How can a small helical protein cover a patch of aromatic rings and proline while also satisfying the charged groups beside it? Nonpolar surfaces call for a close fit that excludes water, whereas charges need either water or a suitable partner. This site on a cyclophilin-like domain-containing protein poses both problems to a 63-residue minibinder.

Target sequence, possibly one domain of the full protein: METLNPPKLRISMGAQVLTATLYDNAAARDFAALLPLTLSLQDYAGTEKISDLPARLSTQGAPTGHTPAAGDLAYYAPWGNLALFYRPFRHSAGLVVLGKLEGDVEVFRAAGPVMVKLELLP

Starting binder sequence: MSLEEFANRLAEAGFGDRFRDMVLDKARLAGITTPEAAFEKFSKELEPDYLKEFIKAYKEIMQ

Computed backbone of the complex, before any changes:
């Protein structure tokens, strides 16, 4: 019997590198299938960085919303954007969590857009 | 009806505060100041499952 490892990804931002572990849900699987991606993440609300995704993710089986915490990697279904939280935010209908960032998410608090490369790890 | 009042009404209709804030932010960046212009723009951008409810809400709010 073989135990499945959750998918992991590398997020590269210049010389800085973080990892994330994806959850076992439909949106996270669809997200992983889009990788690798290079995205320009924009500031939003002082809580997260966001970018559009090139494709919609399935939200089958997802709760109707989520209360984000620092380190959440999420998808905002109404506009199909990725959201990377470095601070908490109030409950958001349509927000689907994809996974959890590992490491110092405070690096994303820096002002201005940031280019990141996201890629699956073996 | 002002754009701000329209966005508030969308939040009350079940879209929530995050949706309200993003409508206002997206409109500001696009130079949009009226509910009618916001409706036209966002109808082209929203995911289909949300577009149906957006159209319904627009009709109810603006009538």
């Amino acid at each position: 019997m073989e135990t499945l490892n959750p998918p992991k990804l590398r997020i590269s931002m210049g010389a800085q590198v973080l990892t994330a572990t994806l959850y076992d849900n439909a949106a996270a699987r669809d997200f992983a299938a889009l990788l690798p991606l290079t995205l320009s993440l924009q500031d939003y609300a002082g809580t997260e960085k966001i970018s559009d995704l090139p494709a919609r993710l399935s939200t089958q089986g997802a709760p109707t919303g989520h209360t984000p915490a620092a380190g959440d990697l999420a998808y905002y279904a109404p506009w199909g954007n990725l959201a990377l939280f470095y601070r908490p935010f109030r409950h958001s209908a349509g927000l689907v969590v994809l996974g959890k960032l590992e490491g110092d998410v405070e690096v994303f608090r820096a002002a201005g857009p940031v280019m990141v490369k996201l890629e699956l790890l073996p | 009806m002002s754009l701000e009042e329209f966005a508030n009404r969308l939040a009350e209709a079940g879209f929530g505060d995050r949706f309200r804030d993003m409508v206002l932010d997206k409109a500001r960046l696009a130079g949009i100041t009226t509910p009618e212009a916001a409706f036209e723009k966002f109808s082209k951008e929203l995911e289909p499952d949300y577009l149906k409810e957006f159209i319904k809400a627009y009709k109810e709010i603006m009538q």

All the complexes described here are computer models, and the binding outcomes are predicted from them rather than measured. Each mutant is made from, and compared with, the baseline, meaning the best design so far. Mutations are always in the binder, and one is carried forward only if it improves predicted binding.

What happens on changing Arg18 to Lys, in the binder's second helix?

Prediction: Predicted binding is essentially unchanged. Arg18 forms a salt bridge with the target's Glu48 and lies against its Tyr76, Phe85, Phe89 and Ser92. Lysine keeps all of this except the contact with Phe85, which suggests that either long, positively charged side chain can serve. The baseline keeps arginine.

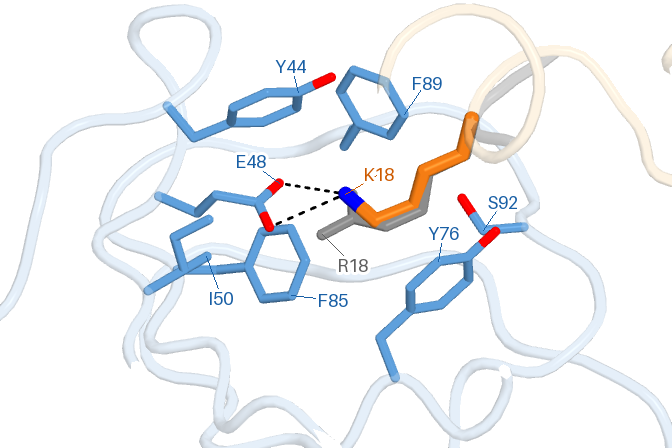
Arg18 to Lys, with the old side chain in gray, the new one in orange, and target residues including Glu48, Tyr76, Phe85 and Phe89 in blue. Here and below, any dashes link polar atoms that lie close in one sampled model; the description keeps to bonds found in a majority of the models.

How does the design respond to changing the next residue, Phe19 to Tyr?

Prediction: The modelled interaction gets much weaker. Phe19 rests against the target's Pro78 and Trp79 and makes a backbone hydrogen bond with its Tyr76. The mutant cannot be placed reliably on the target, so its contacts are unknown. Tyrosine adds only a hydroxyl, which may lack room or a hydrogen-bonding partner here.

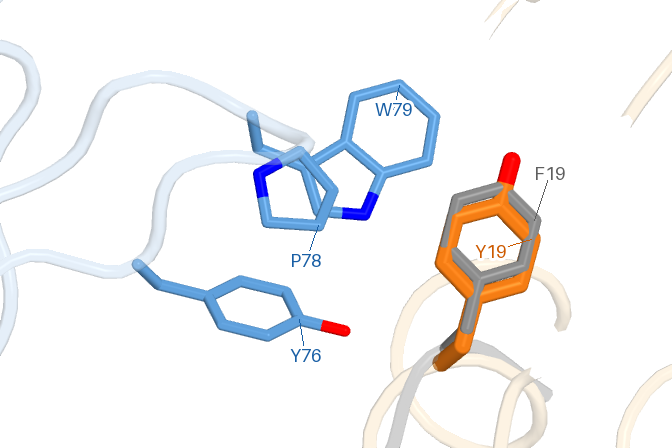
Phe19 to Tyr, beside the target's Tyr76, Pro78 and Trp79.

What is the effect of Arg18 to Val, which puts a short, branched side chain in helix 2?

Prediction: This mutant is predicted to bind more weakly. No dependable bound arrangement emerges, but valine has no charge with which to replace arginine's salt bridge to target Glu48. It is probably also too short to cover the same aromatic surface.

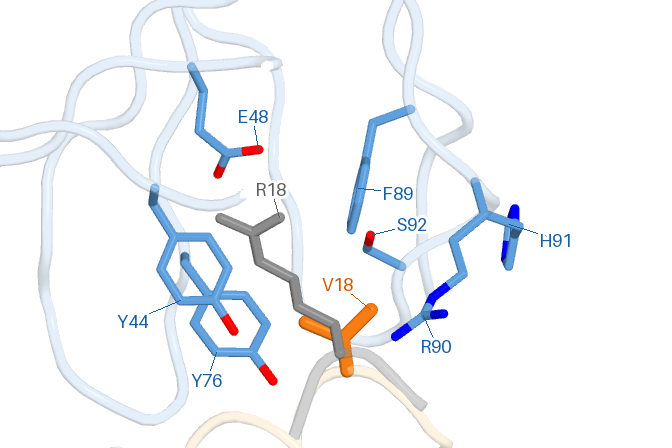
Arg18 to Val, with target residues including Glu48, Tyr76, Phe89 and Ser92.

In the loop between helices 3 and 4, what follows from Leu46 to Glu?

Prediction: Predicted binding is greatly reduced. Leu46 sits against the target's Pro78 and Trp79, and with glutamate the binder's placement becomes uncertain. A likely reason is that a carboxylate would have to shed water to lie on these rings, with little to repay that cost.

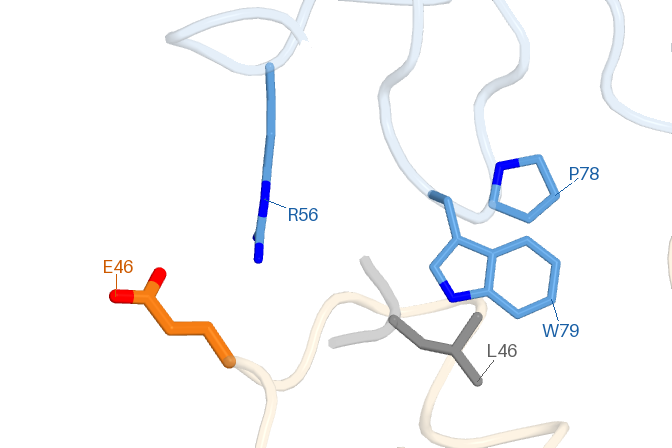
Leu46 to Glu, with the mutant laid onto the baseline's pose near the target's Arg56, Pro78 and Trp79.

What does Glu45 to Tyr do at the end of helix 3?

Prediction: The mutation is predicted to impair binding. Glu45 only grazes the target's Trp79, whereas tyrosine lies against it and makes a backbone hydrogen bond with the target's Arg56. These apparent gains do not explain the result, and they show that added contact need not mean a better design.

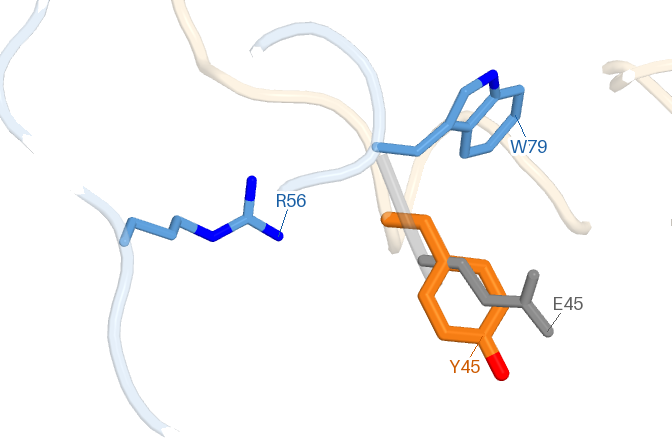
Glu45 to Tyr, next to Arg56 and Trp79 of the target.

How does Phe19 to Ile, an exchange of one hydrophobic residue for another in helix 2, fare?

Prediction: Predicted binding is far weaker. The ring that met the target's Pro78 and Trp79 is gone, and the modelled complex is too uncertain to show what replaces it. Hydrophobicity alone seems insufficient, perhaps because a branched aliphatic group cannot reproduce the reach and flat face of phenylalanine.

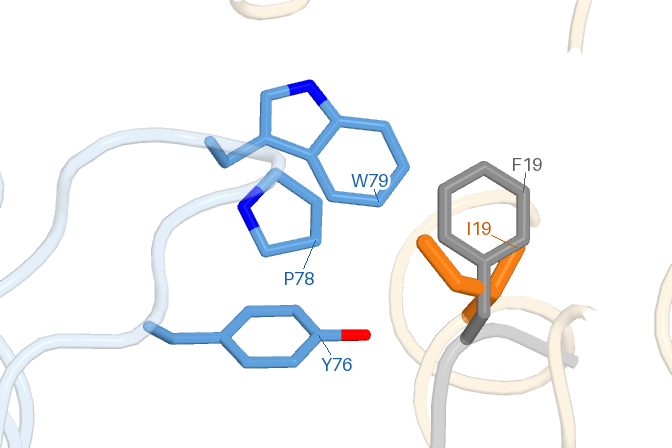
Phe19 to Ile, shown with target residues Tyr76, Pro78 and Trp79.

What comes of Arg18 to Leu, a nonpolar residue well suited to helices?

Prediction: The modelled interaction gets weaker. Leucine still touches the target's Tyr76, Phe89 and Ser92, and trades its Phe85 for its Tyr44. However, the salt bridge to target Glu48 disappears, as does a hydrogen bond from binder Asp25 to target Tyr44. Taken with the lysine and valine mutants, this points to a need for a positive charge that can reach Glu48.

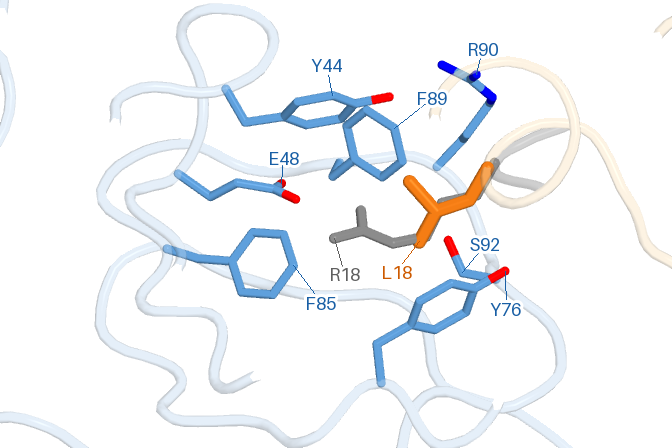
Arg18 to Leu, among target residues including Tyr44, Glu48, Tyr76 and Phe89.

What is the result of Glu47 to Val, in the loop before helix 4?

Prediction: Predicted binding stays about the same. Glu47 forms a salt bridge with the target's Arg56 and lies along that residue and the target's Pro78, Trp79 and Gly80. Valine retains only contact with Arg56 and the main-chain hydrogen bond to Pro78. Glutamate's additional interactions apparently bring little net benefit, though the baseline stays as it is.

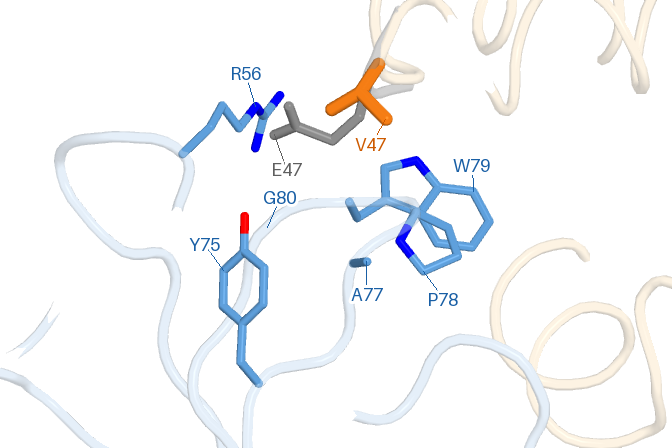
Glu47 to Val, with target residues including Arg56, Pro78, Trp79 and Gly80.

In helix 4, how does Tyr50 to Arg affect the complex?

Prediction: Weaker binding is predicted. Tyr50 covers the target's Ala77 and Pro78, while the arginine mutant has no well-defined position on the target. A flexible, charged side chain is plausibly a poorer cover for this nonpolar stretch of loop than a rigid ring.

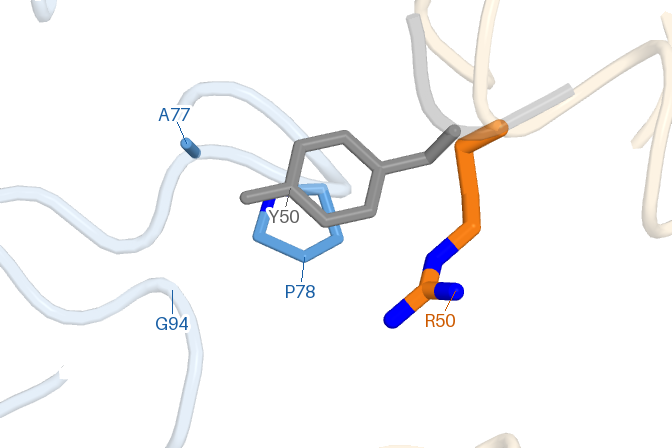
Tyr50 to Arg, near the target's Ala77, Pro78 and Gly94.

What if the loop's side chain is shortened by changing Glu47 to Asp?

Prediction: This mutant is predicted to bind more tightly. Aspartate preserves the salt bridge with target Arg56 and the main-chain hydrogen bond with target Pro78, and lies against both, but no longer touches the target's Trp79 or Gly80. Since uncharged valine does about as well as glutamate, charge alone is an unlikely explanation. The shorter side chain may instead support the local backbone shape, as aspartate often does just before a helix. Asp47 joins the baseline.

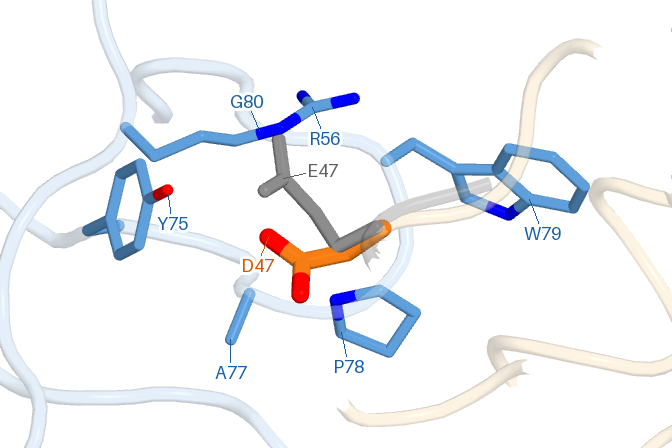
Glu47 to Asp, alongside target residues including Arg56, Pro78, Trp79 and Gly80.

At the start of helix 4, what does Pro48 to Tyr do?

Prediction: The modelled interaction is about as strong as before. Pro48 only brushes the target's Arg56 in this baseline, and tyrosine finds no lasting contact with the target. The position appears peripheral to the interface, and proline stays.

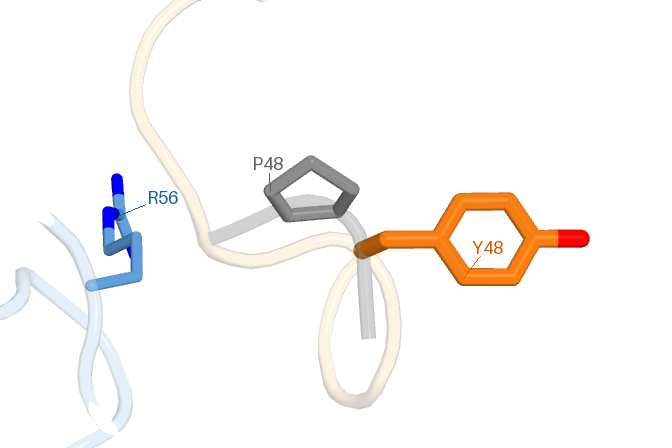
Pro48 to Tyr, shown with the target's Arg56.

Further along helix 4, what is the effect of the charge reversal Glu53 to Arg?

Prediction: The mutation is predicted to improve binding. Neither side chain holds a persistent contact with the target, so direct contacts do not account for the gain. Longer-range electrostatics or an effect on the binder's own fold are possibilities. Arg53 is carried forward with Asp47.

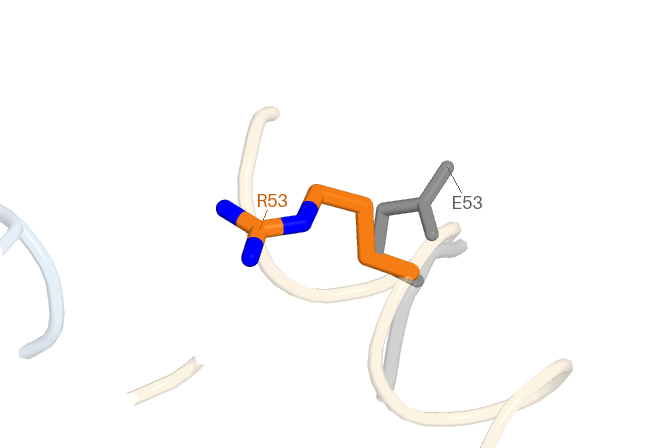
Glu53 to Arg, with no target residue close enough to be drawn.

On this baseline, how does Pro48 to Leu fare at the start of helix 4?

Prediction: There is no appreciable change in predicted binding. Proline now rests against the target's Arg56, and leucine gives up that contact without settling on another. As with tyrosine, the side chain here seems to matter little, and the baseline keeps Pro48.

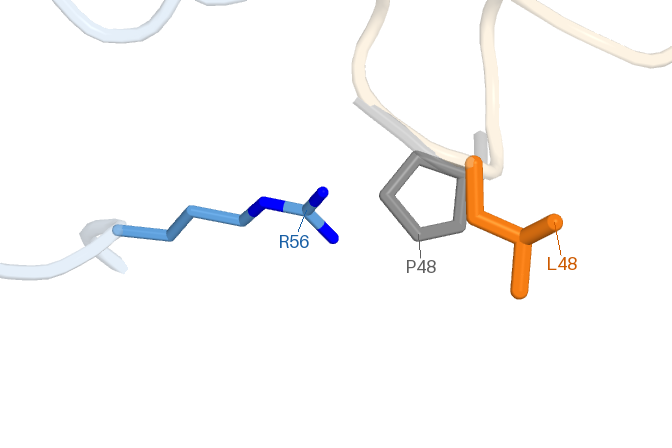
Pro48 to Leu, shown with Arg56 of the target.

What happens when the ring in helix 4 is enlarged by changing Tyr50 to Trp?

Prediction: The modelled interaction gets stronger. Tryptophan covers the target's Ala77 and Pro78, as tyrosine does, and extends to Ala93 and Gly94 in another target loop. Such small residues leave a surface that a broad, flat indole can approach closely. That wider coverage probably outweighs the accompanying loss of contact between binder Asp47 and target Arg56. Trp50 enters the baseline.

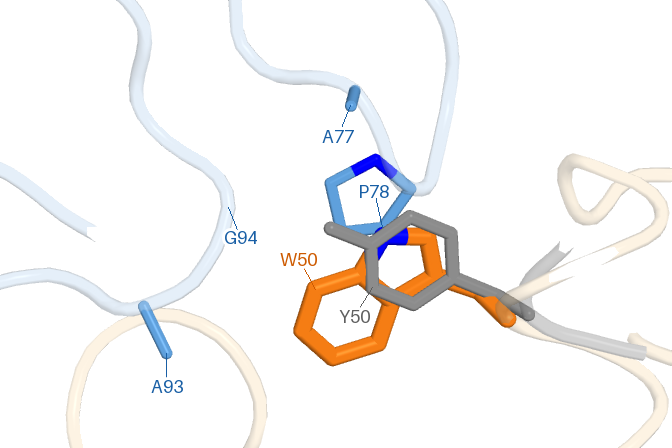
Tyr50 to Trp, beside the target's Ala77, Pro78, Ala93 and Gly94.

Back in helix 2, what follows from Phe19 to Val?

Prediction: The mutant is predicted to bind much more weakly. Valine still touches the target's Trp79, but both the contact with target Pro78 and the backbone hydrogen bond with target Tyr76 are lost. Together with the tyrosine and isoleucine results, this suggests a space closely matched to the size, shape and nonpolar edge of a phenyl ring.

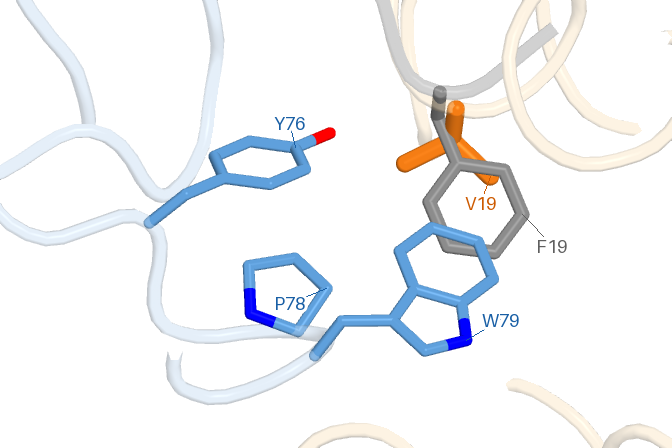
Phe19 to Val, with Tyr76, Pro78 and Trp79 of the target.

How does the design respond to Trp50 to Phe, another aromatic exchange in helix 4?

Prediction: Predicted binding falls sharply. Phenylalanine stays on the target's Ala77 and Pro78 but does not reach its Ala93 and Gly94. Binder Asp47 regains contact with target Arg56, evidently without making up the difference. This supports the inference that the reach of the indole matters beyond its being aromatic, and Trp50 stays.

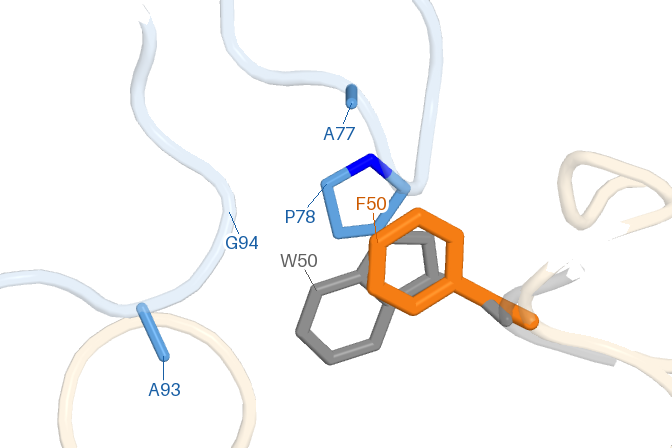
Trp50 to Phe, near target residues Ala77, Pro78, Ala93 and Gly94.

What does lengthening an acidic side chain in helix 2, Asp17 to Glu, bring?

Prediction: Predicted binding is much the same. Asp17 lies against the target's Arg90 and forms a salt bridge with it, while glutamate keeps the contact but loses the bridge. This ion pair may contribute little, as is common where water competes for the charges. The baseline retains aspartate.

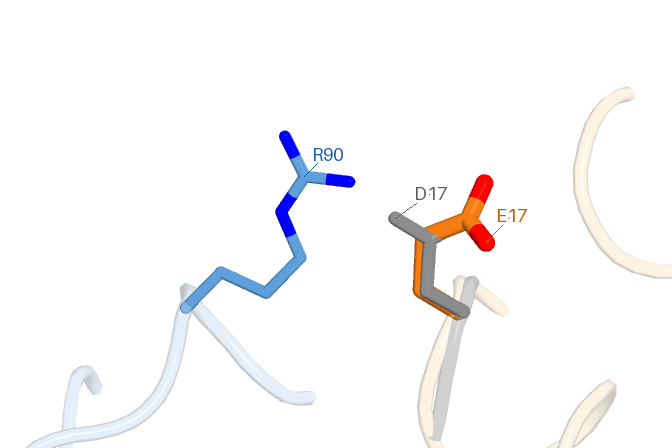
Asp17 to Glu, next to the target's Arg90.

What happens when the loop's side chain is removed by changing Asp47 to Gly?

Prediction: Predicted binding is reduced. Glycine keeps the main-chain hydrogen bond with the target's Pro78 but loses aspartate's packing against that residue. Valine also lacks this packing and matches glutamate in an earlier baseline, so lost contact may not be the whole cause. Glycine's flexibility could make the loop more costly to hold in its bound shape. Asp47 stays.

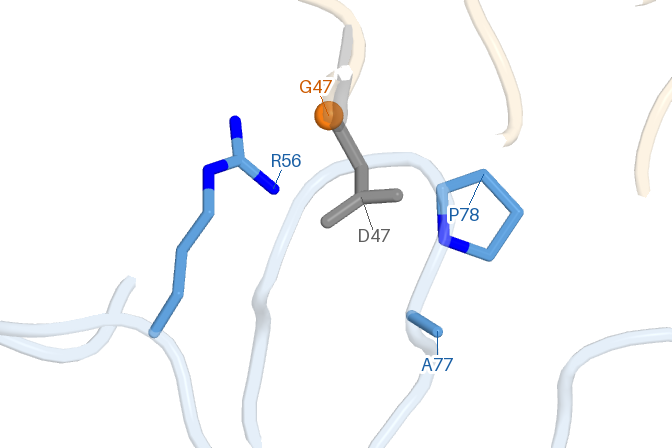
Asp47 to Gly, with the target's Arg56, Ala77 and Pro78.

The best design of the series combines Glu47 to Asp, Tyr50 to Trp and Glu53 to Arg. Its predicted binding is far stronger than that of the starting design, and its interface is modelled with confidence.

Final binder sequence: MSLEEFANRLAEAGFGDRFRDMVLDKARLAGITTPEAAFEKFSKELDPDWLKRFIKAYKEIMQ

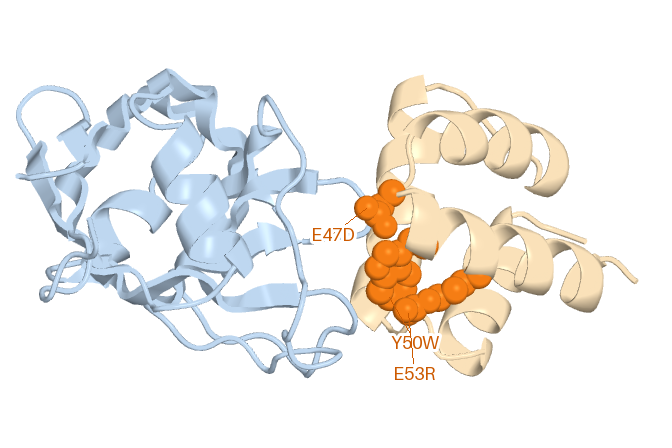
The whole final complex, with the target in pale blue, the binder in pale orange, and the side chains that differ from the start as orange spheres.

The predictions favor a binder that surrounds the target's Pro78 and Trp79 with closely fitting nonpolar groups. The binder's Phe19 and Leu46 touch both, and the preferred residues are an unsubstituted phenyl ring at 19 and a hydrophobic side chain at 46. Its Met22, Val23, Lys26 and Phe42 also meet Trp79, although no mutant tests them. At binder position 50 the preference is for tryptophan, broad enough to span from the target's Ala77 and Pro78 to its Ala93 and Gly94.

Around this core, the models favor a long, positive side chain at binder position 18 to pair with target Glu48, and aspartate at 47, where the main chain bonds to target Pro78. In the final model Asp47 has no salt bridge to target Arg56. Arginine is preferred to glutamate at binder position 53 for reasons the contacts do not reveal, while positions 17 and 48 tolerate the substitutions tried.

What the predictions disfavor in the binder is an uncharged aliphatic residue at 18, a hydroxyl or a branched aliphatic group at 19, tyrosine at 45, a negative charge at 46, glycine at 47, and arginine or a smaller ring at 50.